The target is a bacterial PaaI family thioesterase.

Target sequence: MSEASNEPTRERDFPLPAFAEHVGIEIVRAESDRVIGRIVVGPQHSNGRDRVHGGAIMSLADTLGAIGTVLNLPPGAGTSTIESKTNFLAAGSGPHLIGEAIPLHIGRNTMVWQTTVRDADDRRIAVVTQTQLVLTPEQGRPA

Starting minibinder sequence: PSAYELVLRSFNPEELEPMIAHHRRKLAEGKLSEEEARKARRITARGEELLRQHRAEQARAAQ

Predicted structure:
Amino acid sequence: MSEASNEPTRERDFPLPAFAEHVGIEIVRAESDRVIGRIVVGPQHSNGRDRVHGGAIMSLADTLGAIGTVLNLPPGAGTSTIESKTNFLAAGSGPHLIGEAIPLHIGRNTMVWQTTVRDADDRRIAVVTQTQLVLTPEQGRPA
Amino acid sequence: PSAYELVLRSFNPEELEPMIAHHRRKLAEGKLSEEEARKARRITARGEELLRQHRAEQARAAQ
């Protein structure tokens, strides 16, 4: 009797940009329709008033939406962020934050991701919607 | 499983301990709604279970 599949193994190290690593973003799950990440809150995330800086929250969401986009890109395509909007719903605090990105739209030219950020009490502290442009290898051509 | 559960499973002991302490403190303060308290108790119990698993692995590896 083995529950070898009952505990998820950590996702393999997902290569992240240096900035995301500096913020302390770690990827827990990366699938084409669901990307989950976390931040263990430390002093480097402070907004100077014993709360998590909004930029750390925004960075978590940006990273997750970009990963989701990459996992859905056609071969050889790239991506760039067109727009990102954050609604901050509550103050962030430790000991950790959780982000979960889901796709709202996966199209040929754009993808839209919604990331919900929650704190350790499972309280929603932010919702982010971001639009990613799909960049084909023929960059510069008009649609 | 929920994003919260998956994140809990990803924590090492040094990350679990502050999380458990956080929920224990919130419960002791007595300001949580009943729904919030039930969630905090579930999270605490789950965190403690995961911590026990880590400690059992550490004890086995030390032998």

Every structure and every binding effect described here is computed, not measured.

Problem: What is the call on S10W+F11L: keep, cut, or indifferent?

Solution: Cut; predicted binding worsens. The binder's S10 hydrogen-bonds to target R38, while F11, in the following loop, rests against target R38 and H96. Tryptophan reaches target R10, R12 and E26 but gives up the bonding to R38, and leucine no longer reaches H96. The wider contact apparently does not repay those losses. The starting design remains the parent, the best design so far and the base for new mutants.

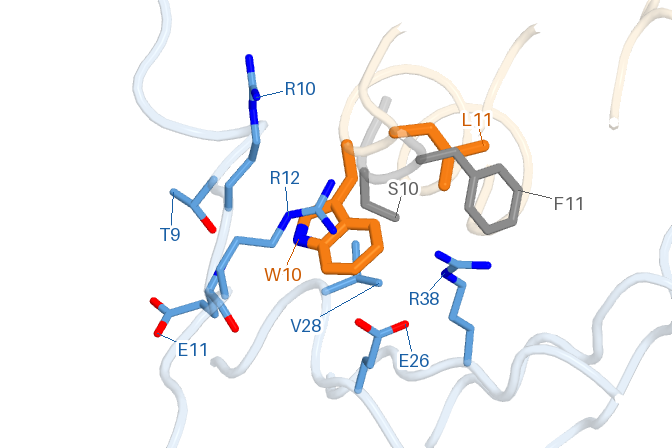
S10W+F11L near target R12, E26, V28 and R38, with old side chains gray, new ones orange and target residues blue. Dashes in these pictures mark polar contacts in a single prediction; the text goes by what most predictions agree on, which may be fewer bonds.

Problem: Would Y4T+S10Y+H22M be a gain or a loss for binding?

Solution: A predicted loss. In the parent, Y4 hydrogen-bonds to target H96 and A120, S10 to target R38, and H22 to target D121. The mutant docks differently, with its new tyrosine against target V70, L73 and G78. Removing those polar anchors together may leave too little to specify the original site.

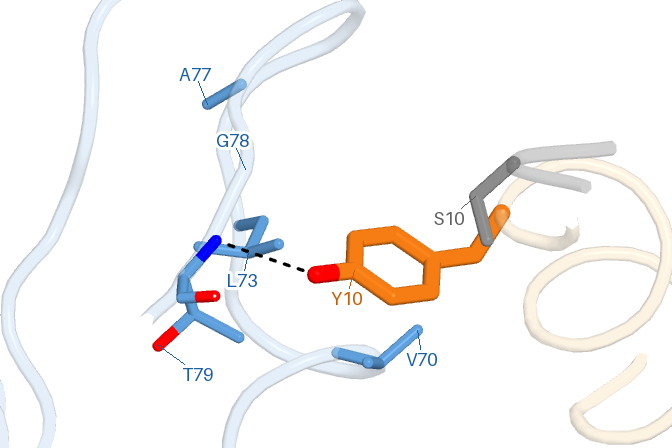
S10Y near target V70, L73, G78 and T79, with the parent overlaid on the mutant's pose.

Problem: How does Y4M+R9S compare with the parent in affinity?

Solution: It matches the parent closely in the prediction. Methionine keeps the tyrosine's packing against target I98 and D122 but loses its hydrogen bonds, which suggests that those bonds are dispensable. Binder position 9 has no lasting contact with the target as either arginine or serine. The parent stays.

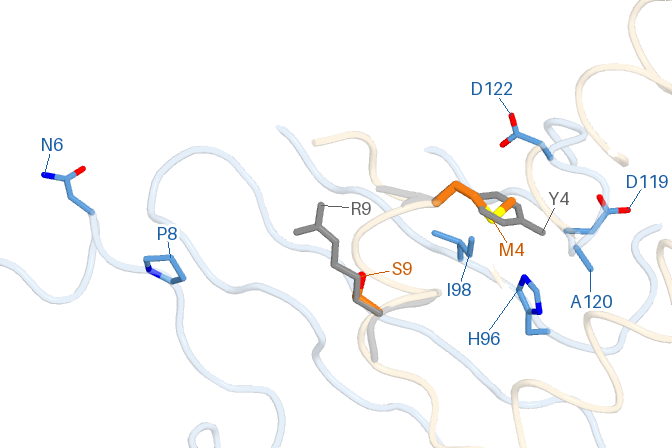
Y4M+R9S with target H96, I98, A120 and D122.

Problem: Would V7L+F11N+E15Y make the binder better?

Solution: Probably not; its computed binding looks far worse. The binder's V7, F11 and E15 all meet target R38, with E15 supplying a salt bridge. The mutant cannot be placed reliably, so its contacts are unknown. Removing the negative charge while reshaping the arginine's other neighbors is a plausible cause.

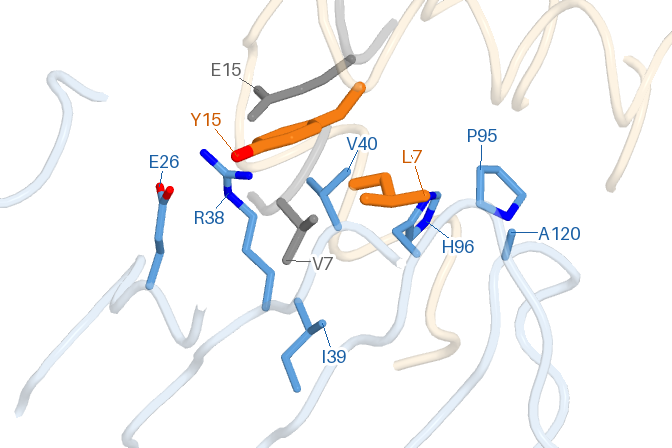
E15Y and V7L overlaid on the parent's pose, near target R38, V40 and H96.

Problem: Could V7I+F11Y+H22M give the binder a tighter hold?

Solution: No, the modelled hold is looser. The parent's V7 and F11 sit against target R38, and its H22 hydrogen-bonds to target D121. The mutant settles elsewhere, with I7 in a hydrophobic patch that includes target F14, I67 and V70. V7I and F11Y look conservative, but their added bulk or the lost histidine bond could disfavor the original fit.

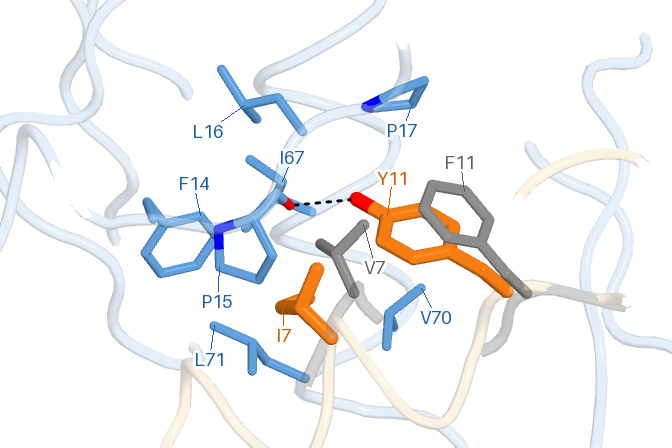
V7I and F11Y near target F14, P15, I67 and V70, with the parent overlaid on the mutant's pose.

Problem: L6D+F11L+T44I: keep or toss, binding-wise?

Solution: Keep; predicted binding improves. Where L6 on helix 1 simply leans on target R29, aspartate forms salt bridges with target R29 and R34 and touches I36. The binder's L11 retains target R38 but loses H96, and position 44 has no stable contact before or after. Charge pairing is the likeliest explanation, though the mutations are not tested separately. This mutant becomes the parent.

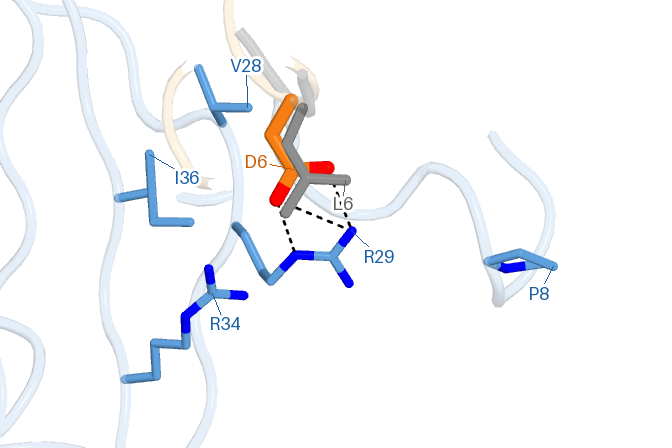
L6D beside target V28, R29, R34 and I36.

Problem: Keep, cut, or indifferent: where does Y4V+S10I land?

Solution: Cut; computed binding worsens sharply. The parent's Y4 covers target I98, A120 and D122, and its S10 hydrogen-bonds to target R38. No dependable docked structure emerges for the mutant. Both replacements are beta-branched and lack a hydroxyl, so they may fit helix 1 awkwardly while giving up polar contacts.

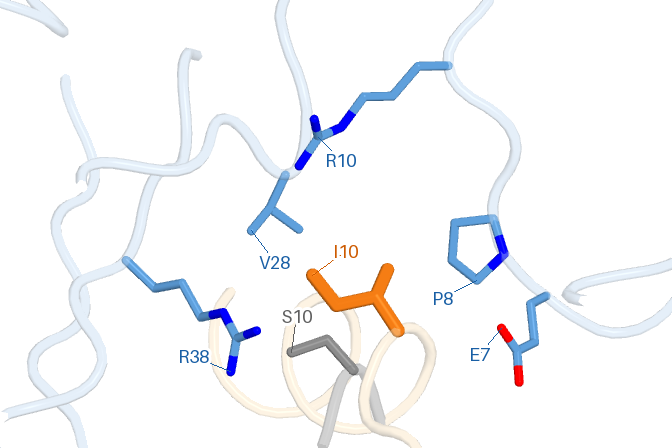
S10I near target R10, V28 and R38.

Problem: Would Y4N+V7F be a gain or a loss against this target?

Solution: A large loss, by prediction. The parent's V7 fits against target R38 and I98, where a phenyl ring may be too big. Asparagine also removes the Y4 ring from target I98 and A120. With the mutant's placement uncertain, neither mutation can be singled out.

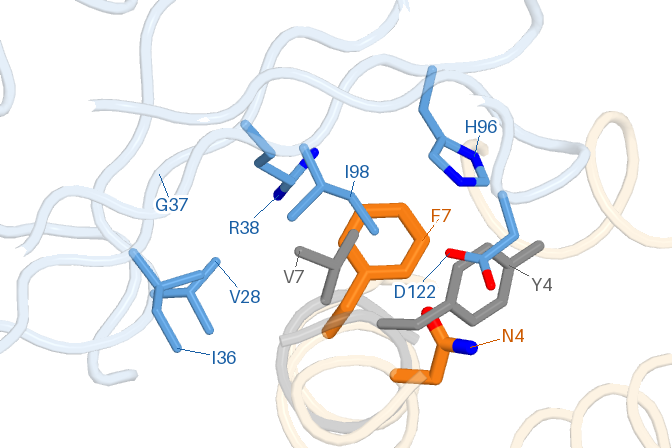
Y4N+V7F among target I36, R38, H96, I98 and D122.

Problem: How does the affinity of P1F+D6S measure up to the parent's?

Solution: It is predicted to fall far short. Binder position 1 keeps its backbone hydrogen bond to target R34. Serine at position 6, however, loses the salt bridges to target R29 and R34 and only grazes V28 and I36. This supports a role for the negative charge, although the phenylalanine may carry its own cost.

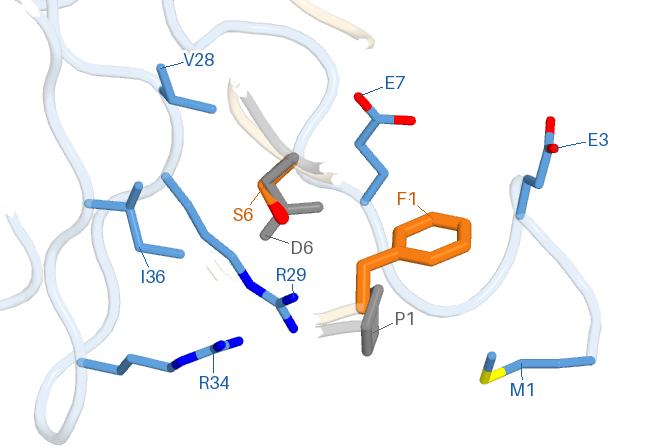
P1F+D6S near target V28, R29, R34 and I36.

Problem: Would P18A+M19S improve the binder?

Solution: Probably, yes; predicted binding is better. The contacts do not explain why. Binder position 18 only brushes target P95 either way, serine gives up most of methionine's contact with target H96, and the binder's S10 loses a hydrogen bond to target R38. Alanine may simply suit helix 2 better than proline does. Both mutations join the parent.

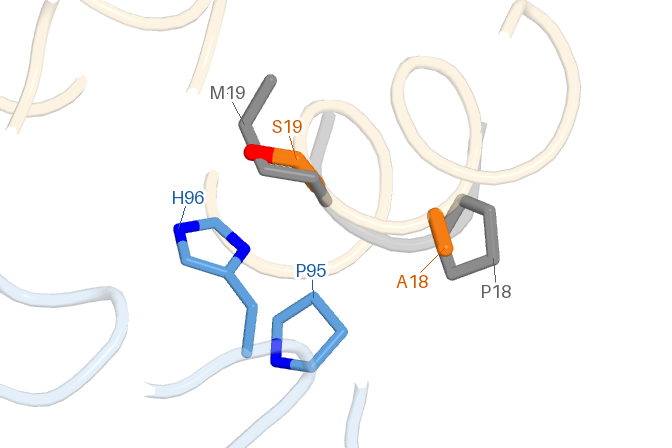
P18A+M19S opposite target P95 and H96.

Problem: Could S19Y+I44V tighten the hold on the target?

Solution: No, the expected hold is much looser. Tyrosine lies against target P95, H96 and A120, a surface the serine hardly reaches, while binder position 44 stays out of the interface. Meanwhile, the binder's V7 loses target R38 and its E15 loses target V40. The big ring may win local contact by displacing the rest of the binder.

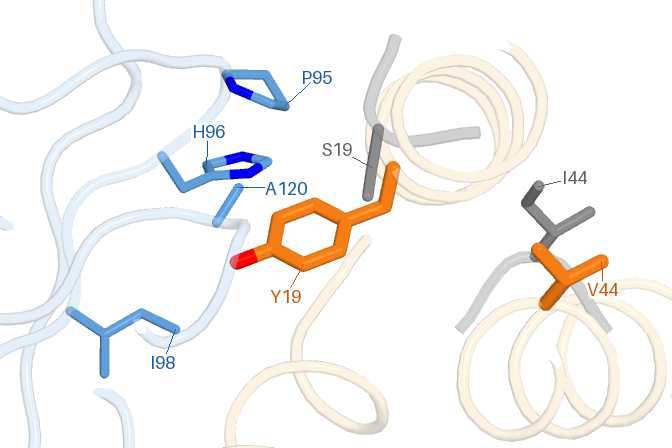
S19Y+I44V with target P95, H96, I98 and A120.

Problem: A18F+H22M: keep or toss?

Solution: Toss; predicted binding is far worse. The parent's H22 rests on target P95 and hydrogen-bonds to D121, a bond methionine cannot replace. Phenylalanine adds bulk where A18 just skims target P95. Either could disturb helix 2, but the mutant has no trustworthy bound structure to check.

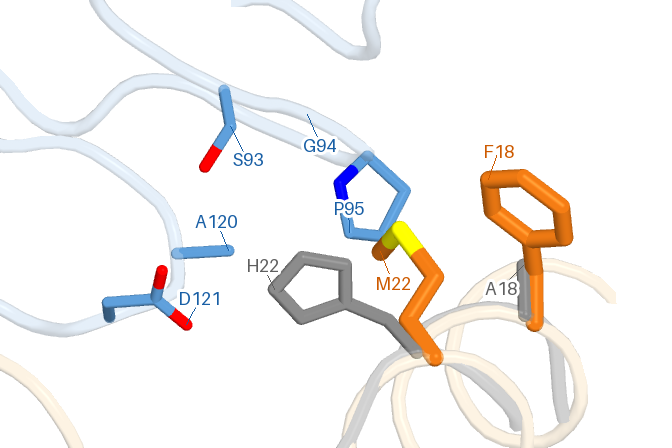
A18F+H22M overlaid on the parent's pose, near target G94, P95 and D121.

Problem: What is the verdict on R9K+S19H+K39L: keep, cut, or indifferent?

Solution: Cut; modelled binding worsens. Leucine removes the salt bridge from K39, on helix 3, to target D122. Histidine adds contact with target H96, and binder position 9 stays peripheral. The lost charge pair is a reasonable suspect, as is the return of bulk at position 19.

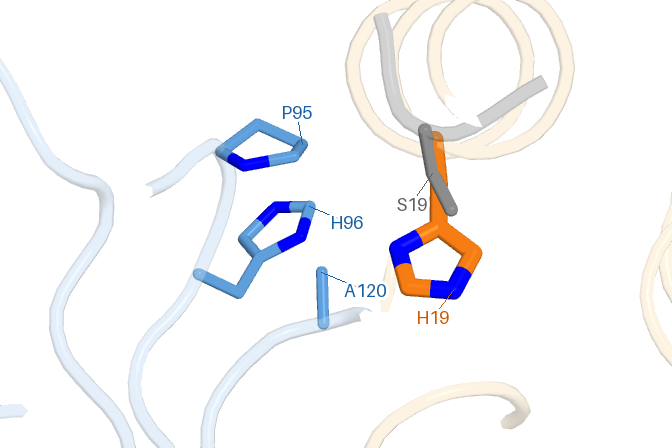
S19H beside target P95, H96 and A120.

Problem: Is D6F+L11Y+S19F a gain or a loss for binding?

Solution: A heavy predicted loss. D6F removes the charge that pairs with target R29 and R34. The other mutations put rings where L11 touches target R38 and where S19 sits close to target H96. Lost charge and crowding could both contribute, though where this mutant would dock is unresolved.

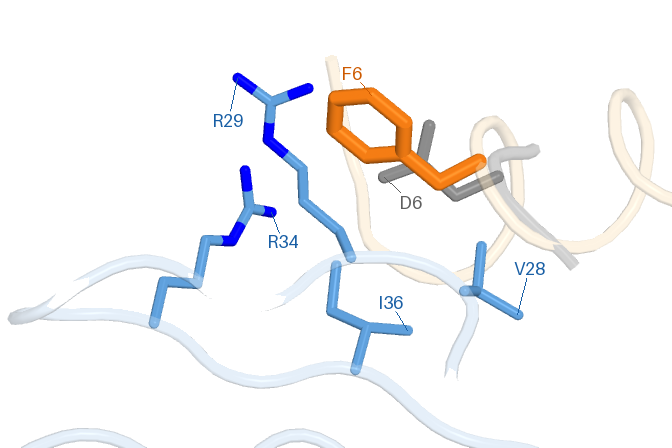
D6F near target V28, R29, R34 and I36.

Problem: Where does P1E+E15D stand relative to the parent in affinity?

Solution: Far below it, as computed. Binder position 1 again keeps its backbone bond to target R34. Aspartate at 15 still touches target V40 but loses the salt bridge to R38, even as the binder's S10 regains hydrogen bonding to that arginine. The same charge on a shorter side chain seems insufficient, although P1E may share the blame.

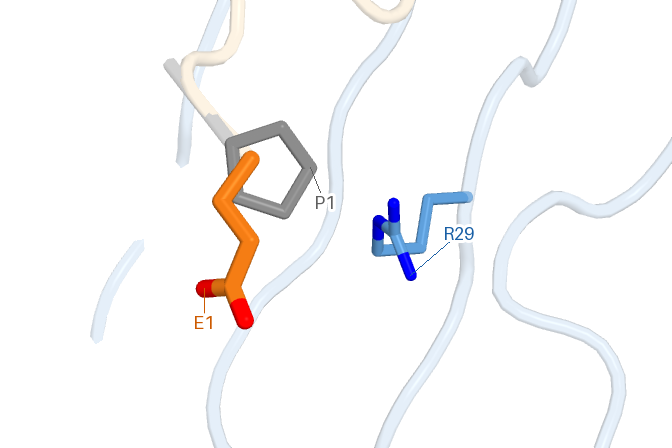
P1E next to target R29.

Problem: Would Y4N+I43Y make for a better binder?

Solution: Probably, yes; computed binding improves. Asparagine preserves the tyrosine's contact with target I98 and D122 and its bond to the A120 backbone, then adds a hydrogen bond to D122. On helix 3, where I43 has no regular contact, Y43 also touches and hydrogen-bonds to target D122. These gains appear to outweigh a lost salt bridge between binder K26 and target D121.

Both mutations pass into the parent. Y4N also appears in the much poorer Y4N+V7F, so a mutation should not be dismissed on one combination.

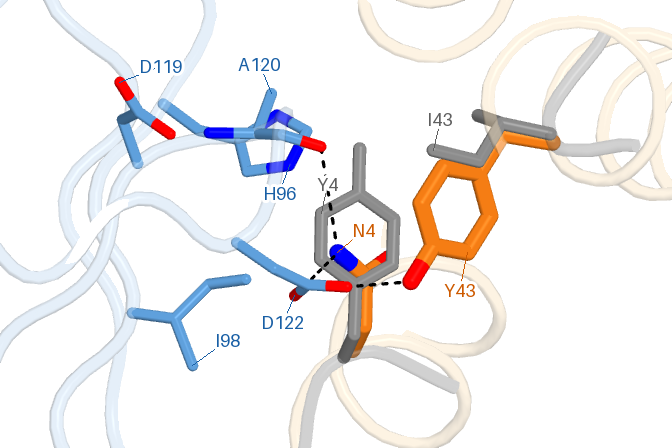
Y4N+I43Y around target I98, A120 and D122.

Problem: Could V7S+L8G+K26R give a firmer grip?

Solution: No, the predicted grip is far weaker. The parent's V7 nestles against target R38, H96 and I98, while its L8 and K26 make only glancing contact. The mutant shifts to another pose, where the new residues scarcely meet the target. Losing valine's nonpolar packing and putting flexible glycine into helix 1 are both plausible causes.

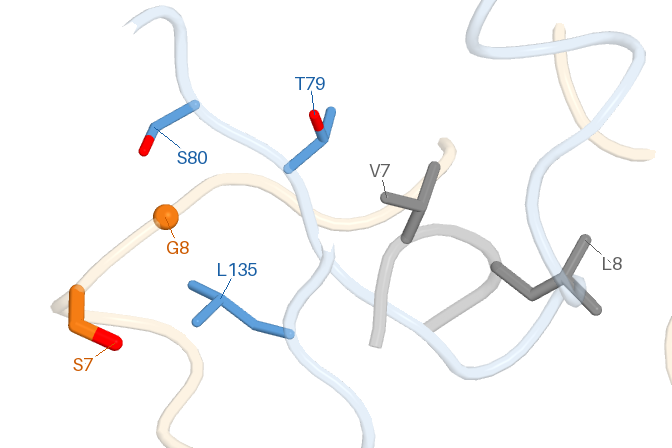
V7S and L8G near target T79, S80 and L135, with the parent overlaid on the mutant's pose.

Problem: N4L+E15V+Y43E: for binding, is it a keep or a toss?

Solution: Toss; expected binding drops steeply. The parent's N4 and Y43 hydrogen-bond to target D122, and its E15 pairs with target R38. The leucine and valine side chains can do neither job, and glutamate could repel D122. This is inference from the parent, since the mutant finds no convincing placement.

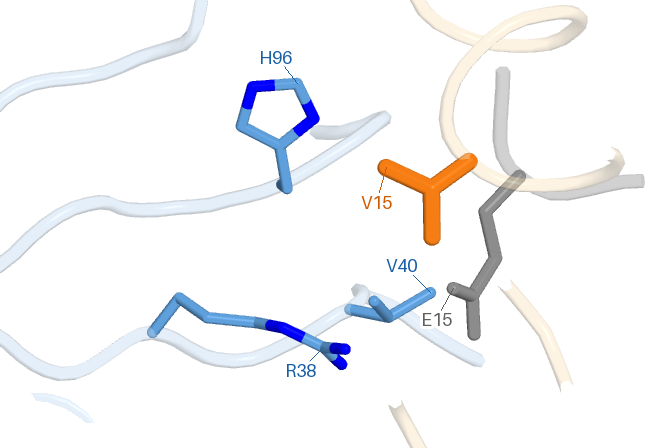
E15V overlaid on the parent's pose, near target R38, V40 and H96.

Problem: What is the call on N4Y+Y43H: keep, cut, or indifferent?

Solution: Cut; predicted binding worsens. The restored Y4 covers target I98, A120 and D122, but H43 makes only faint contact, and neither hydrogen-bonds to D122. The salt bridge from binder K26 to target D121 returns without making up the difference. This suggests that the bonding of N4 and Y43 to the target is worth keeping.

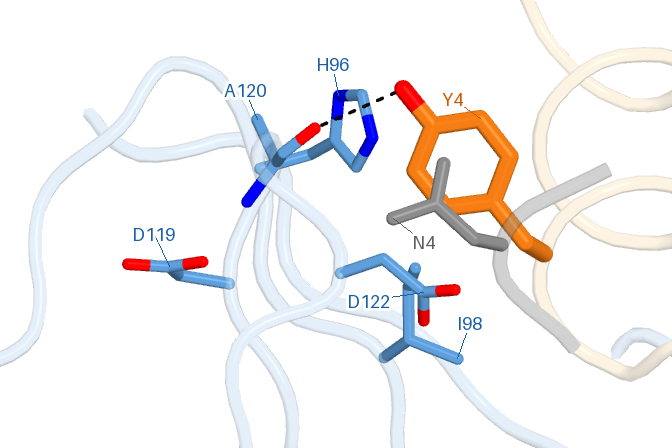
N4Y beside target H96, I98, A120 and D122.

The best design is therefore the parent that emerges from Y4N+I43Y. Relative to the start it carries Y4N+L6D+F11L+P18A+M19S+I43Y+T44I. It is predicted to bind far better than the starting design, and its interface is modelled with confidence.

Final sequence: PSANEDVLRSLNPEELEASIAHHRRKLAEGKLSEEEARKARRYIARGEELLRQHRAEQARAAQ

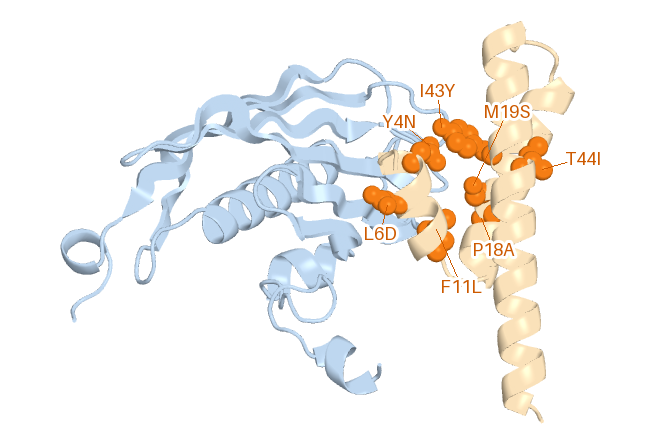
The whole final complex, with the target pale blue, the binder pale orange and side chains that differ from the start as orange spheres.

The predictions favor a binder that matches the target's charged side chains around a small area of nonpolar packing. On the basic side, they favor aspartate at binder position 6 for target R29, and glutamate at 15, long enough to pair with target R38. The binder's S10 and L11 help surround R38, while a compact valine at 7 fits against target R38, H96 and I98, and A3 sits on target I36 and E100.

At the target's acidic loop, the predictions favor hydrogen-bond donors and positive charge: binder H22 and H23 for target D121, and binder N4, K39 and Y43 for target D122. Position 4 has some latitude, since methionine does about as well as tyrosine in the starting design. On helix 2, the small pair A18 and S19 is preferred despite making little contact.

The changes to avoid are removing the charges at 6, 15 or 39, shortening E15, replacing H22 with methionine, and adding bulk at 7, 10, 18 or 19. Every mutant combines several mutations, so these position-by-position preferences remain inferences. Across them, a bigger side chain that touches more of the target is no guarantee of better predicted binding, especially when it costs contact with target R38.